# Fitting a minibinder to a helix and strand of PknB

The surface in question is a short helix, the glycine-rich turn after it, and the edge of a neighbouring strand, a patch that mixes small and hydrophobic side chains with charged ones. It belongs to the actinomycete serine/threonine kinase PknB, and an 88-residue minibinder covers it with two helices and nearby loops.

Target sequence: GVQVPDVRGQSSADAIATLQNRGFKIRTLQKPDSTIPPDHVIGTDPAANTSVSAGDEITVNVSTGPEQREIPDVSTLTYAEAVKKLTAAGFGRFKQANSPSTPELVGKVIGTNPPANQTSAITNVVIIIVGSG

Starting binder: DEDFDVDDEEDFEEVDYNFDGEEDDEVDPEFLNNFIKNMPAGMSKRDAILKIVSILKRAGVGKGLSEKDQRDLVRELLKLYKEAAKRR

Predicted complex (target, then binder):
Amino acid sequence: GVQVPDVRGQSSADAIATLQNRGFKIRTLQKPDSTIPPDHVIGTDPAANTSVSAGDEITVNVSTGPEQREIPDVSTLTYAEAVKKLTAAGFGRFKQANSPSTPELVGKVIGTNPPANQTSAITNVVIIIVGSG
Amino acid sequence: DEDFDVDDEEDFEEVDYNFDGEEDDEVDPEFLNNFIKNMPAGMSKRDAILKIVSILKRAGVGKGLSEKDQRDLVRELLKLYKEAAKRR
């Protein structure tokens, strides 16, 4: 048997070359990953250091980067309501900023950065801008 | 038991909301959403509140808010937990 080389974290091109030089057949699948950069290897199947036959097919899971989602419109919500809606949409990092506003918007979201309807990685910080009056 | 009333203020009053000192820089960026989705179904209101407070402190979400605003944040995420638990 031949052990599968550990190619995790390598560029897809380098990983494929390494595995082909060992005589493996290569299949690639693209998957989102929140930590491995785009076009880099998340892992293989069979996993690294598994004993396999020469000429076996190895699936290389290649990152497309963090999942991307459209930012929902959270204007006129409270900060807490905006966090709930953004969390439901897949986002997980938030900061509050305050900005001058009309009196009726005190304590209400006036916008986000990135703005509503823009696509953003779910790993990015969404700044929730709240009116301070 | 996720049938509890999220609007009942009594269950929120006994919780330590000190969010200012416990941020963890190594928290997985997808953590809050996945944490809520993966909380056990059927938790008591108090247990769910304590779990949500724990993750907010670790993620640094709600840092610097008044206790009232932190309580409101917990209430909204508790609603999200109830919604997620019903789908399971």

Every structure and effect described here comes from a computer prediction of the interface, not from an experiment. Each mutant carries one substitution in the binder and is compared with the parent sequence, the best design up to that point.

## Along the target helix

Changing leucine 65 to tyrosine is predicted to impair binding severely. This loop leucine rests against the target's Tyr79, and with tyrosine the complex has no reliable predicted arrangement. A larger, stiffer ring may not fit beside the one already there.

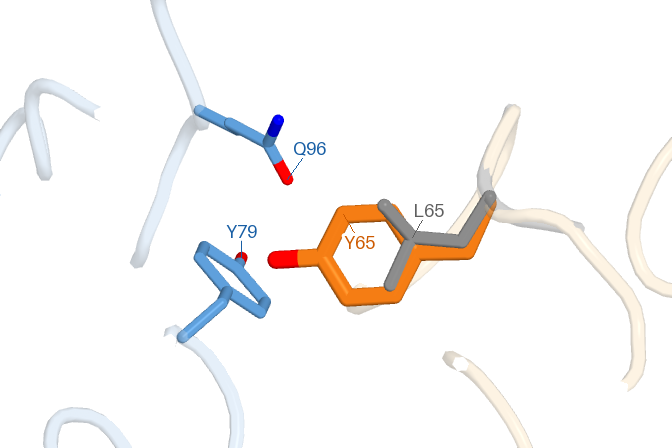
Leucine 65 to tyrosine, overlaid on the parent pose near Tyr79 and Gln96, with the old side chain gray, the new one orange and target residues blue. The close-ups each come from a single predicted structure, whose polar contacts are dashed; only those that persist from model to model count as bonds in the text.

The alanine 84 to arginine mutant outperforms its parent in silico. Alanine, in the binder's third helix, makes no consistent contact, whereas arginine just reaches the target's Thr87 and Ala88. The binder's Asn33 meanwhile loses its hydrogen bond to the Thr87 backbone. Arginine may suit this spot because carbonyls at the end of a helix welcome a positive charge. This mutant becomes the parent sequence.

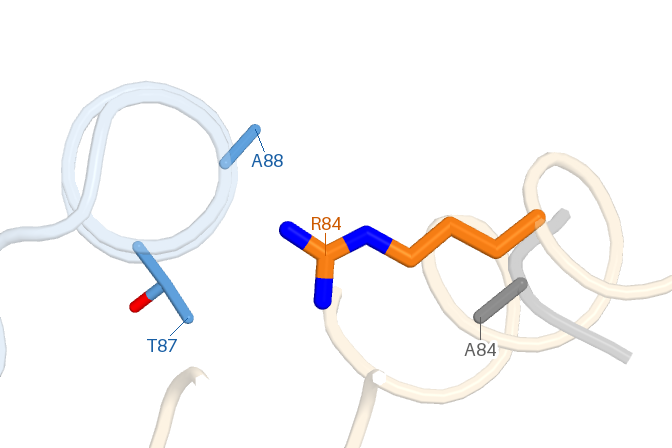
Alanine 84 to arginine, beside target Thr87 and Ala88.

For glutamate 76 to glutamine, the predicted effect is strongly negative. The glutamate, also in the third helix, lies against the target's Ala80, Glu81 and Lys84. Removing a negative charge so near Glu81 might seem helpful, yet the mutant cannot be placed with confidence. Glutamine is almost the same shape, which suggests that the charge itself is useful.

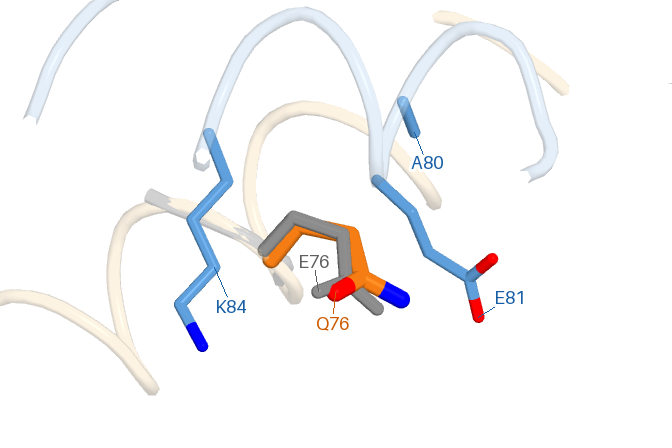
Glutamate 76 to glutamine, overlaid on the parent pose near target Ala80, Glu81 and Lys84.

Next door, leucine 77 to phenylalanine is predicted to bind far worse. Leucine only grazes the target's Val83, Lys84 and Thr87, while the ring presses on all three, and the binder's Glu76 gains a salt bridge to Lys84. But the binder's Leu80 loses Thr87 and Ala88, and its Glu83 loses a salt bridge to Lys84. The extra bulk seems to gain contact at its neighbours' expense.

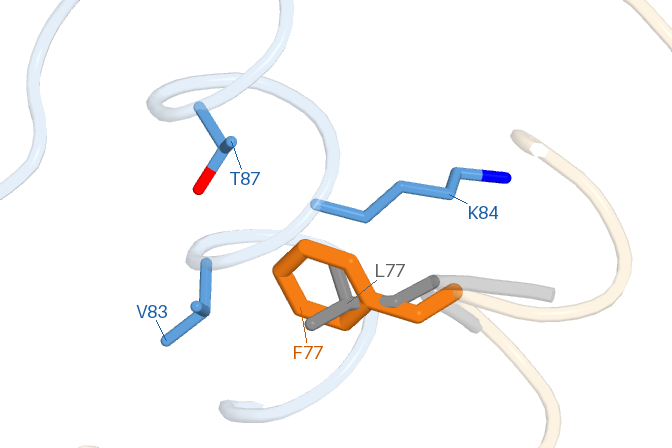
Leucine 77 to phenylalanine, with target Val83, Lys84 and Thr87.

Replacing glutamate 76 with valine is predicted to impair binding badly. The contacts with the target's Ala80, Glu81 and Lys84 give way to an uncertain placement. Valine is a poor helix former and, like glutamine, has no charge to offer the lysine.

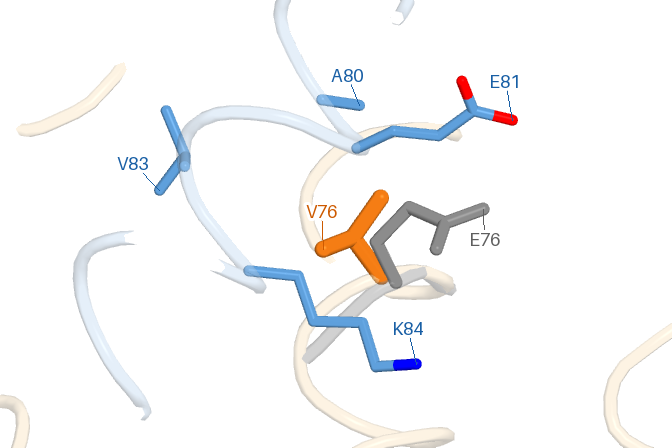
Glutamate 76 to valine, overlaid on the parent pose near target Ala80, Glu81, Val83 and Lys84.

The leucine 80 to glutamine mutant underperforms by a wide margin in silico. This third-helix leucine nestles among the target's Lys84, Thr87 and Ala88, and without it no dependable complex emerges. A polar amide is probably a poor partner for their methyl and methylene groups.

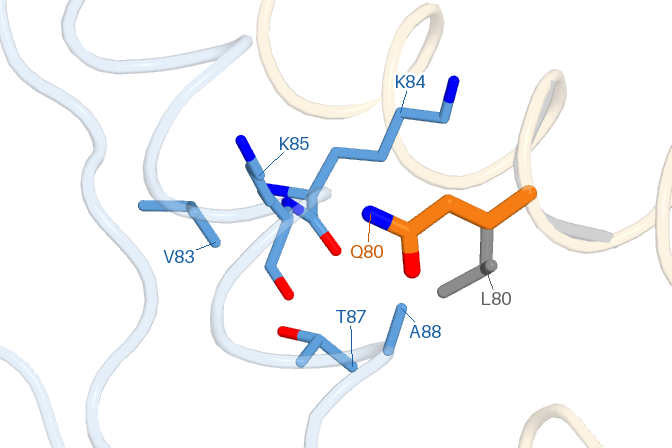
Leucine 80 to glutamine, overlaid on the parent pose near target Val83, Lys84, Lys85, Thr87 and Ala88.

Trimming glutamate 76 to alanine also has a strongly negative predicted effect. Alanine keeps none of the glutamate's contacts, the binder shifts, and its Asn33 comes away from the target's Thr87. Since alanine favors helices, poor helix formation cannot explain all three results here. The shared loss is the carboxylate, which may be attracted to the target's Lys84 even without a steady salt bridge.

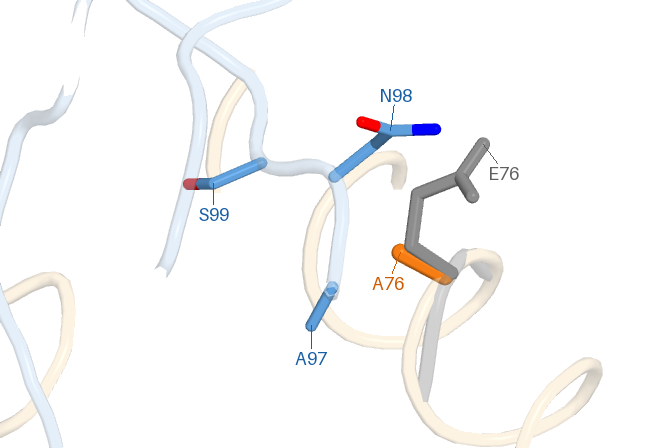
Glutamate 76 to alanine, with the parent overlaid on the mutant's pose near target Ala97, Asn98 and Ser99.

## Around the turn and the end of the helix

Shortening glutamate 30 to aspartate leaves predicted binding about the same. In its loop, the glutamate touches the target's Ile122, hydrogen bonds to Ser34 and sits near the like-charged Glu67. Aspartate keeps only the Ile122 contact, so the lost bond and the relieved repulsion may cancel, or neither may matter much. The parent sequence stays.

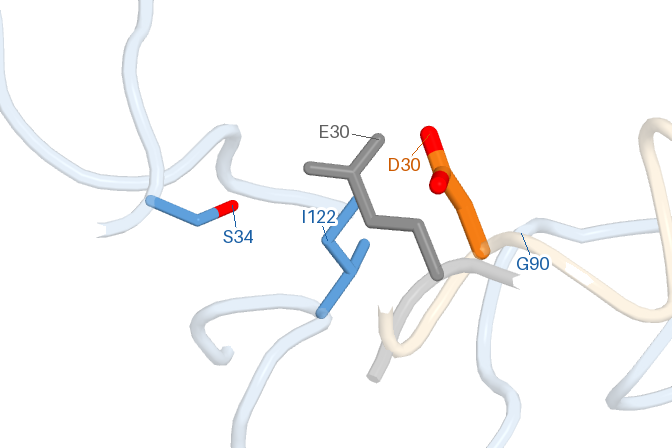
Glutamate 30 to aspartate, with target Ser34, Gly90 and Ile122.

Asparagine 33 to isoleucine makes no appreciable difference in silico and is not kept. The asparagine, in the binder's first helix, lies against the target's Thr87 and Gly90. Isoleucine touches only Thr87, so neither the amide nor the Gly90 contact appears essential.

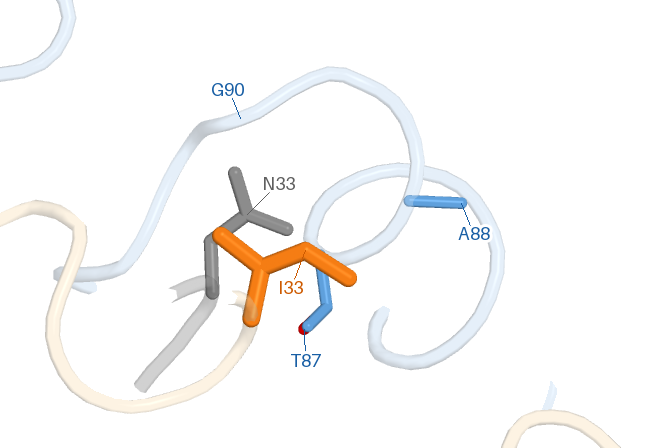
Asparagine 33 to isoleucine, near target Thr87, Ala88 and Gly90.

With leucine 32 changed to aspartate, the binder is predicted to bind much worse. This first-helix leucine leans on the target's Thr87, while the mutant finds no convincing position. A short, charged side chain likely cannot replace that hydrophobic contact and is costly to shield from water.

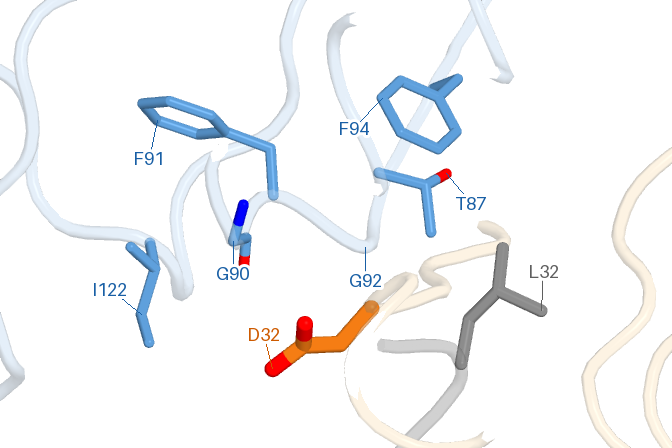
Leucine 32 to aspartate, overlaid on the parent pose near target Thr87, Gly90, Phe91, Gly92, Phe94 and Ile122.

The predicted effect of asparagine 33 to glutamate is negative. Glutamate keeps the target's Thr87 and loses Gly90, just as isoleucine does, so the contacts do not explain the difference. Its negative charge may sit poorly by the carbonyls that end the target helix.

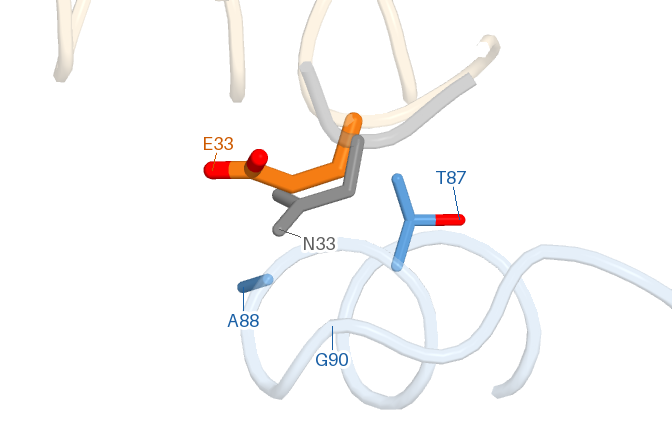
Asparagine 33 to glutamate, near target Thr87, Ala88 and Gly90.

Leucine 80 to arginine is predicted to impair binding sharply. The snug contact with the target's Lys84, Thr87 and Ala88 is replaced by a doubtful placement. Like glutamine, arginine brings a polar group to a site that seems to prefer hydrocarbon, and it adds a positive charge near the lysine.

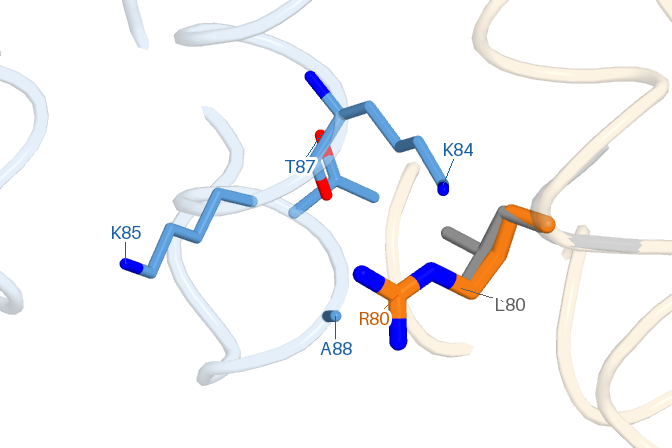
Leucine 80 to arginine, overlaid on the parent pose near target Lys84, Lys85, Thr87 and Ala88.

## The strand edge

Swapping phenylalanine 31 for aspartate is predicted to improve binding. The loop phenylalanine has no regular partner on the target, but aspartate lies against Arg93. The binder's Pro29 also gains a backbone hydrogen bond to Arg93 and contacts with the target's Lys95 and Val125. No salt bridge appears, so the benefit may come from general attraction to this basic strand and a better-seated loop. The mutant takes over as the parent sequence.

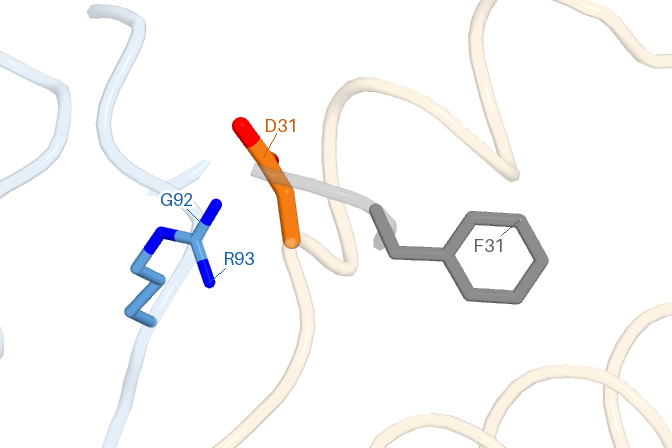
Phenylalanine 31 to aspartate, with the parent overlaid on the mutant's pose near target Gly92 and Arg93.

## Back across the target helix

The leucine 80 to tyrosine mutant is predicted to bind far worse than the new parent. Where leucine fits against the target's Lys84, Thr87 and Ala88, tyrosine yields no trustworthy complex. Either its size or its hydroxyl could be responsible.

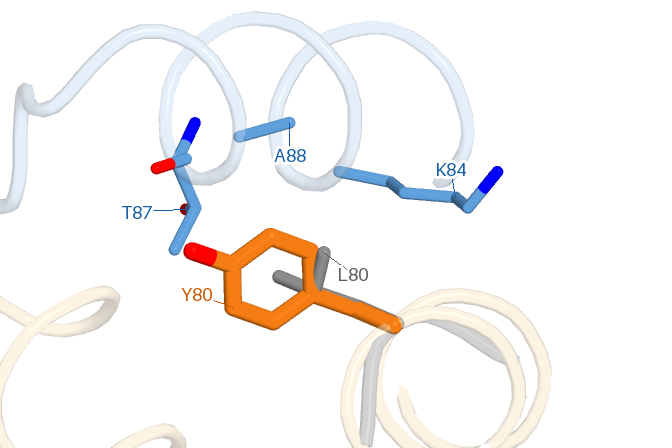
Leucine 80 to tyrosine, overlaid on the parent pose near target Lys84, Thr87 and Ala88.

Leucine 80 to phenylalanine likewise underperforms heavily in silico, again leaving the placement unresolved. Phenylalanine has no hydroxyl, so being hydrophobic is apparently not enough. Taken together, the four substitutions suggest that this site needs both leucine's nonpolar character and its compact shape.

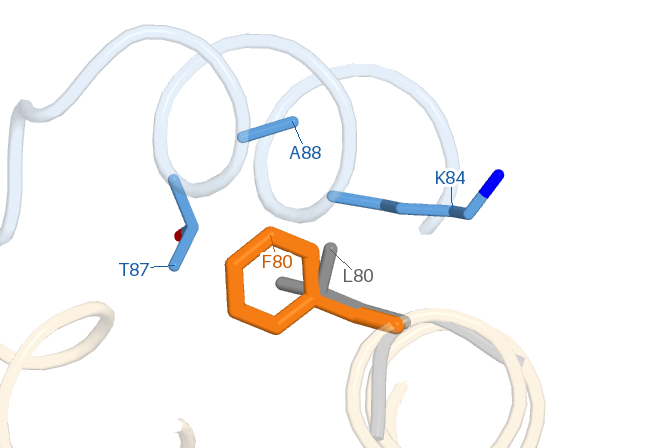
Leucine 80 to phenylalanine, overlaid on the parent pose near target Lys84, Thr87 and Ala88.

Changing glycine 62 to alanine has a large negative predicted effect. This loop glycine brushes the target's Tyr79, and alanine does not. The binder shifts, separating its Pro29 from the target's Arg93 and breaking the salt bridge from its Glu83 to the target's Lys84. The loop may need a backbone conformation that only glycine adopts easily.

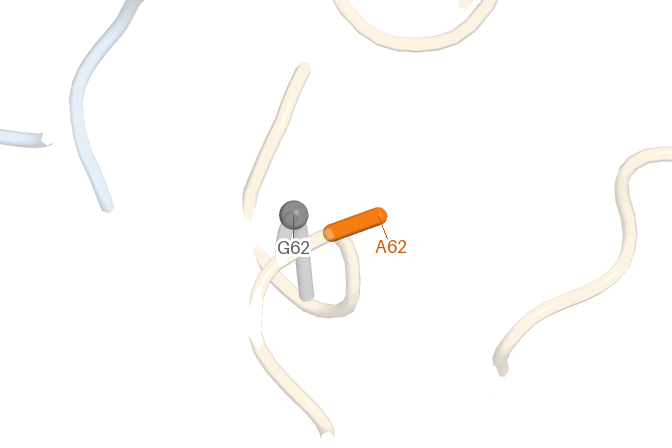
Glycine 62 to alanine, with the parent overlaid on the mutant's pose and no target residue close enough to draw.

Leucine 73 to tyrosine is predicted to impair binding greatly. From the third helix, leucine covers the target's Ala80 and Val83, whereas the mutant has no well-defined binding position. Such small side chains probably bring the two helices too close together for an aromatic ring.

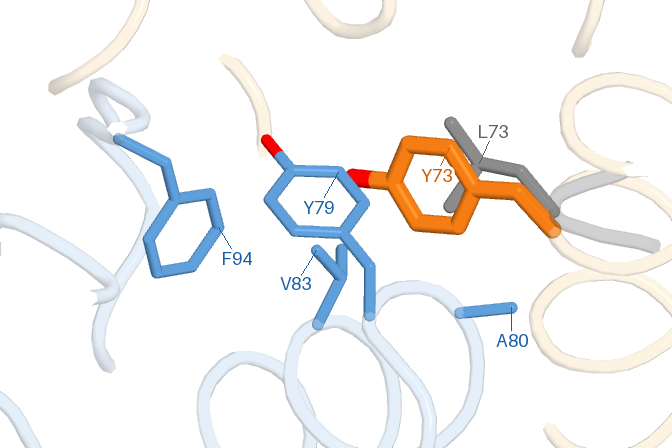
Leucine 73 to tyrosine, overlaid on the parent pose near target Tyr79, Ala80, Val83 and Phe94.

## The whole interface

The best design carries two substitutions, alanine 84 to arginine and phenylalanine 31 to aspartate. It is predicted to bind far better than the starting design, with a confidently modelled interface.

Final binder: DEDFDVDDEEDFEEVDYNFDGEEDDEVDPEDLNNFIKNMPAGMSKRDAILKIVSILKRAGVGKGLSEKDQRDLVRELLKLYKERAKRR

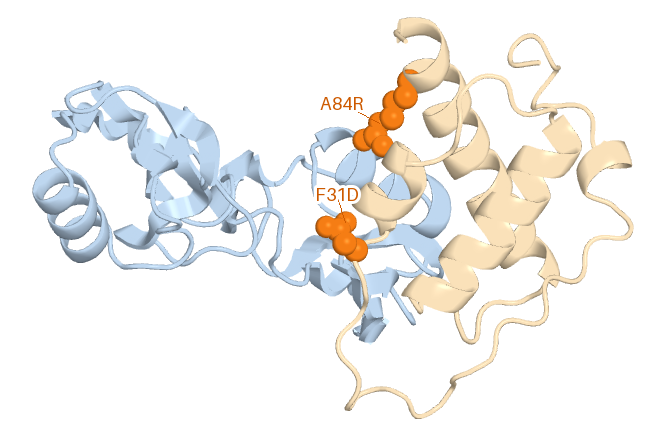
The final complex, with the target pale blue, the binder pale orange and the substituted side chains as orange spheres.

In this model, the binder's Arg84 hydrogen bonds to the backbone of the target's Thr87, and its Asn33 to that of Gly90. The binder's Leu32 forms a backbone-to-backbone hydrogen bond with the target's Gly92 and packs against Phe94.

Against the target helix, the predictions favor compact hydrophobic side chains: binder Leu65 on Tyr79, Leu73 on Ala80 and Val83, and Leu80 on Lys84, Thr87 and Ala88, with Leu32 beside the turn. They also favor the binder's Glu76 near the target's Lys84, which pairs with binder Glu83, and an arginine reaching the end of the helix. At the strand, they favor binder Asp31 by the target's Arg93, with Pro29 bonded to the strand edge. Binder positions 30 and 33 allow some variation.

The changes to avoid in the binder, by these predictions, are aromatic rings at 65, 73, 77 and 80, polar side chains at 80, negative charges at 32 and 33, loss of the charge at 76, and even a methyl group on Gly62.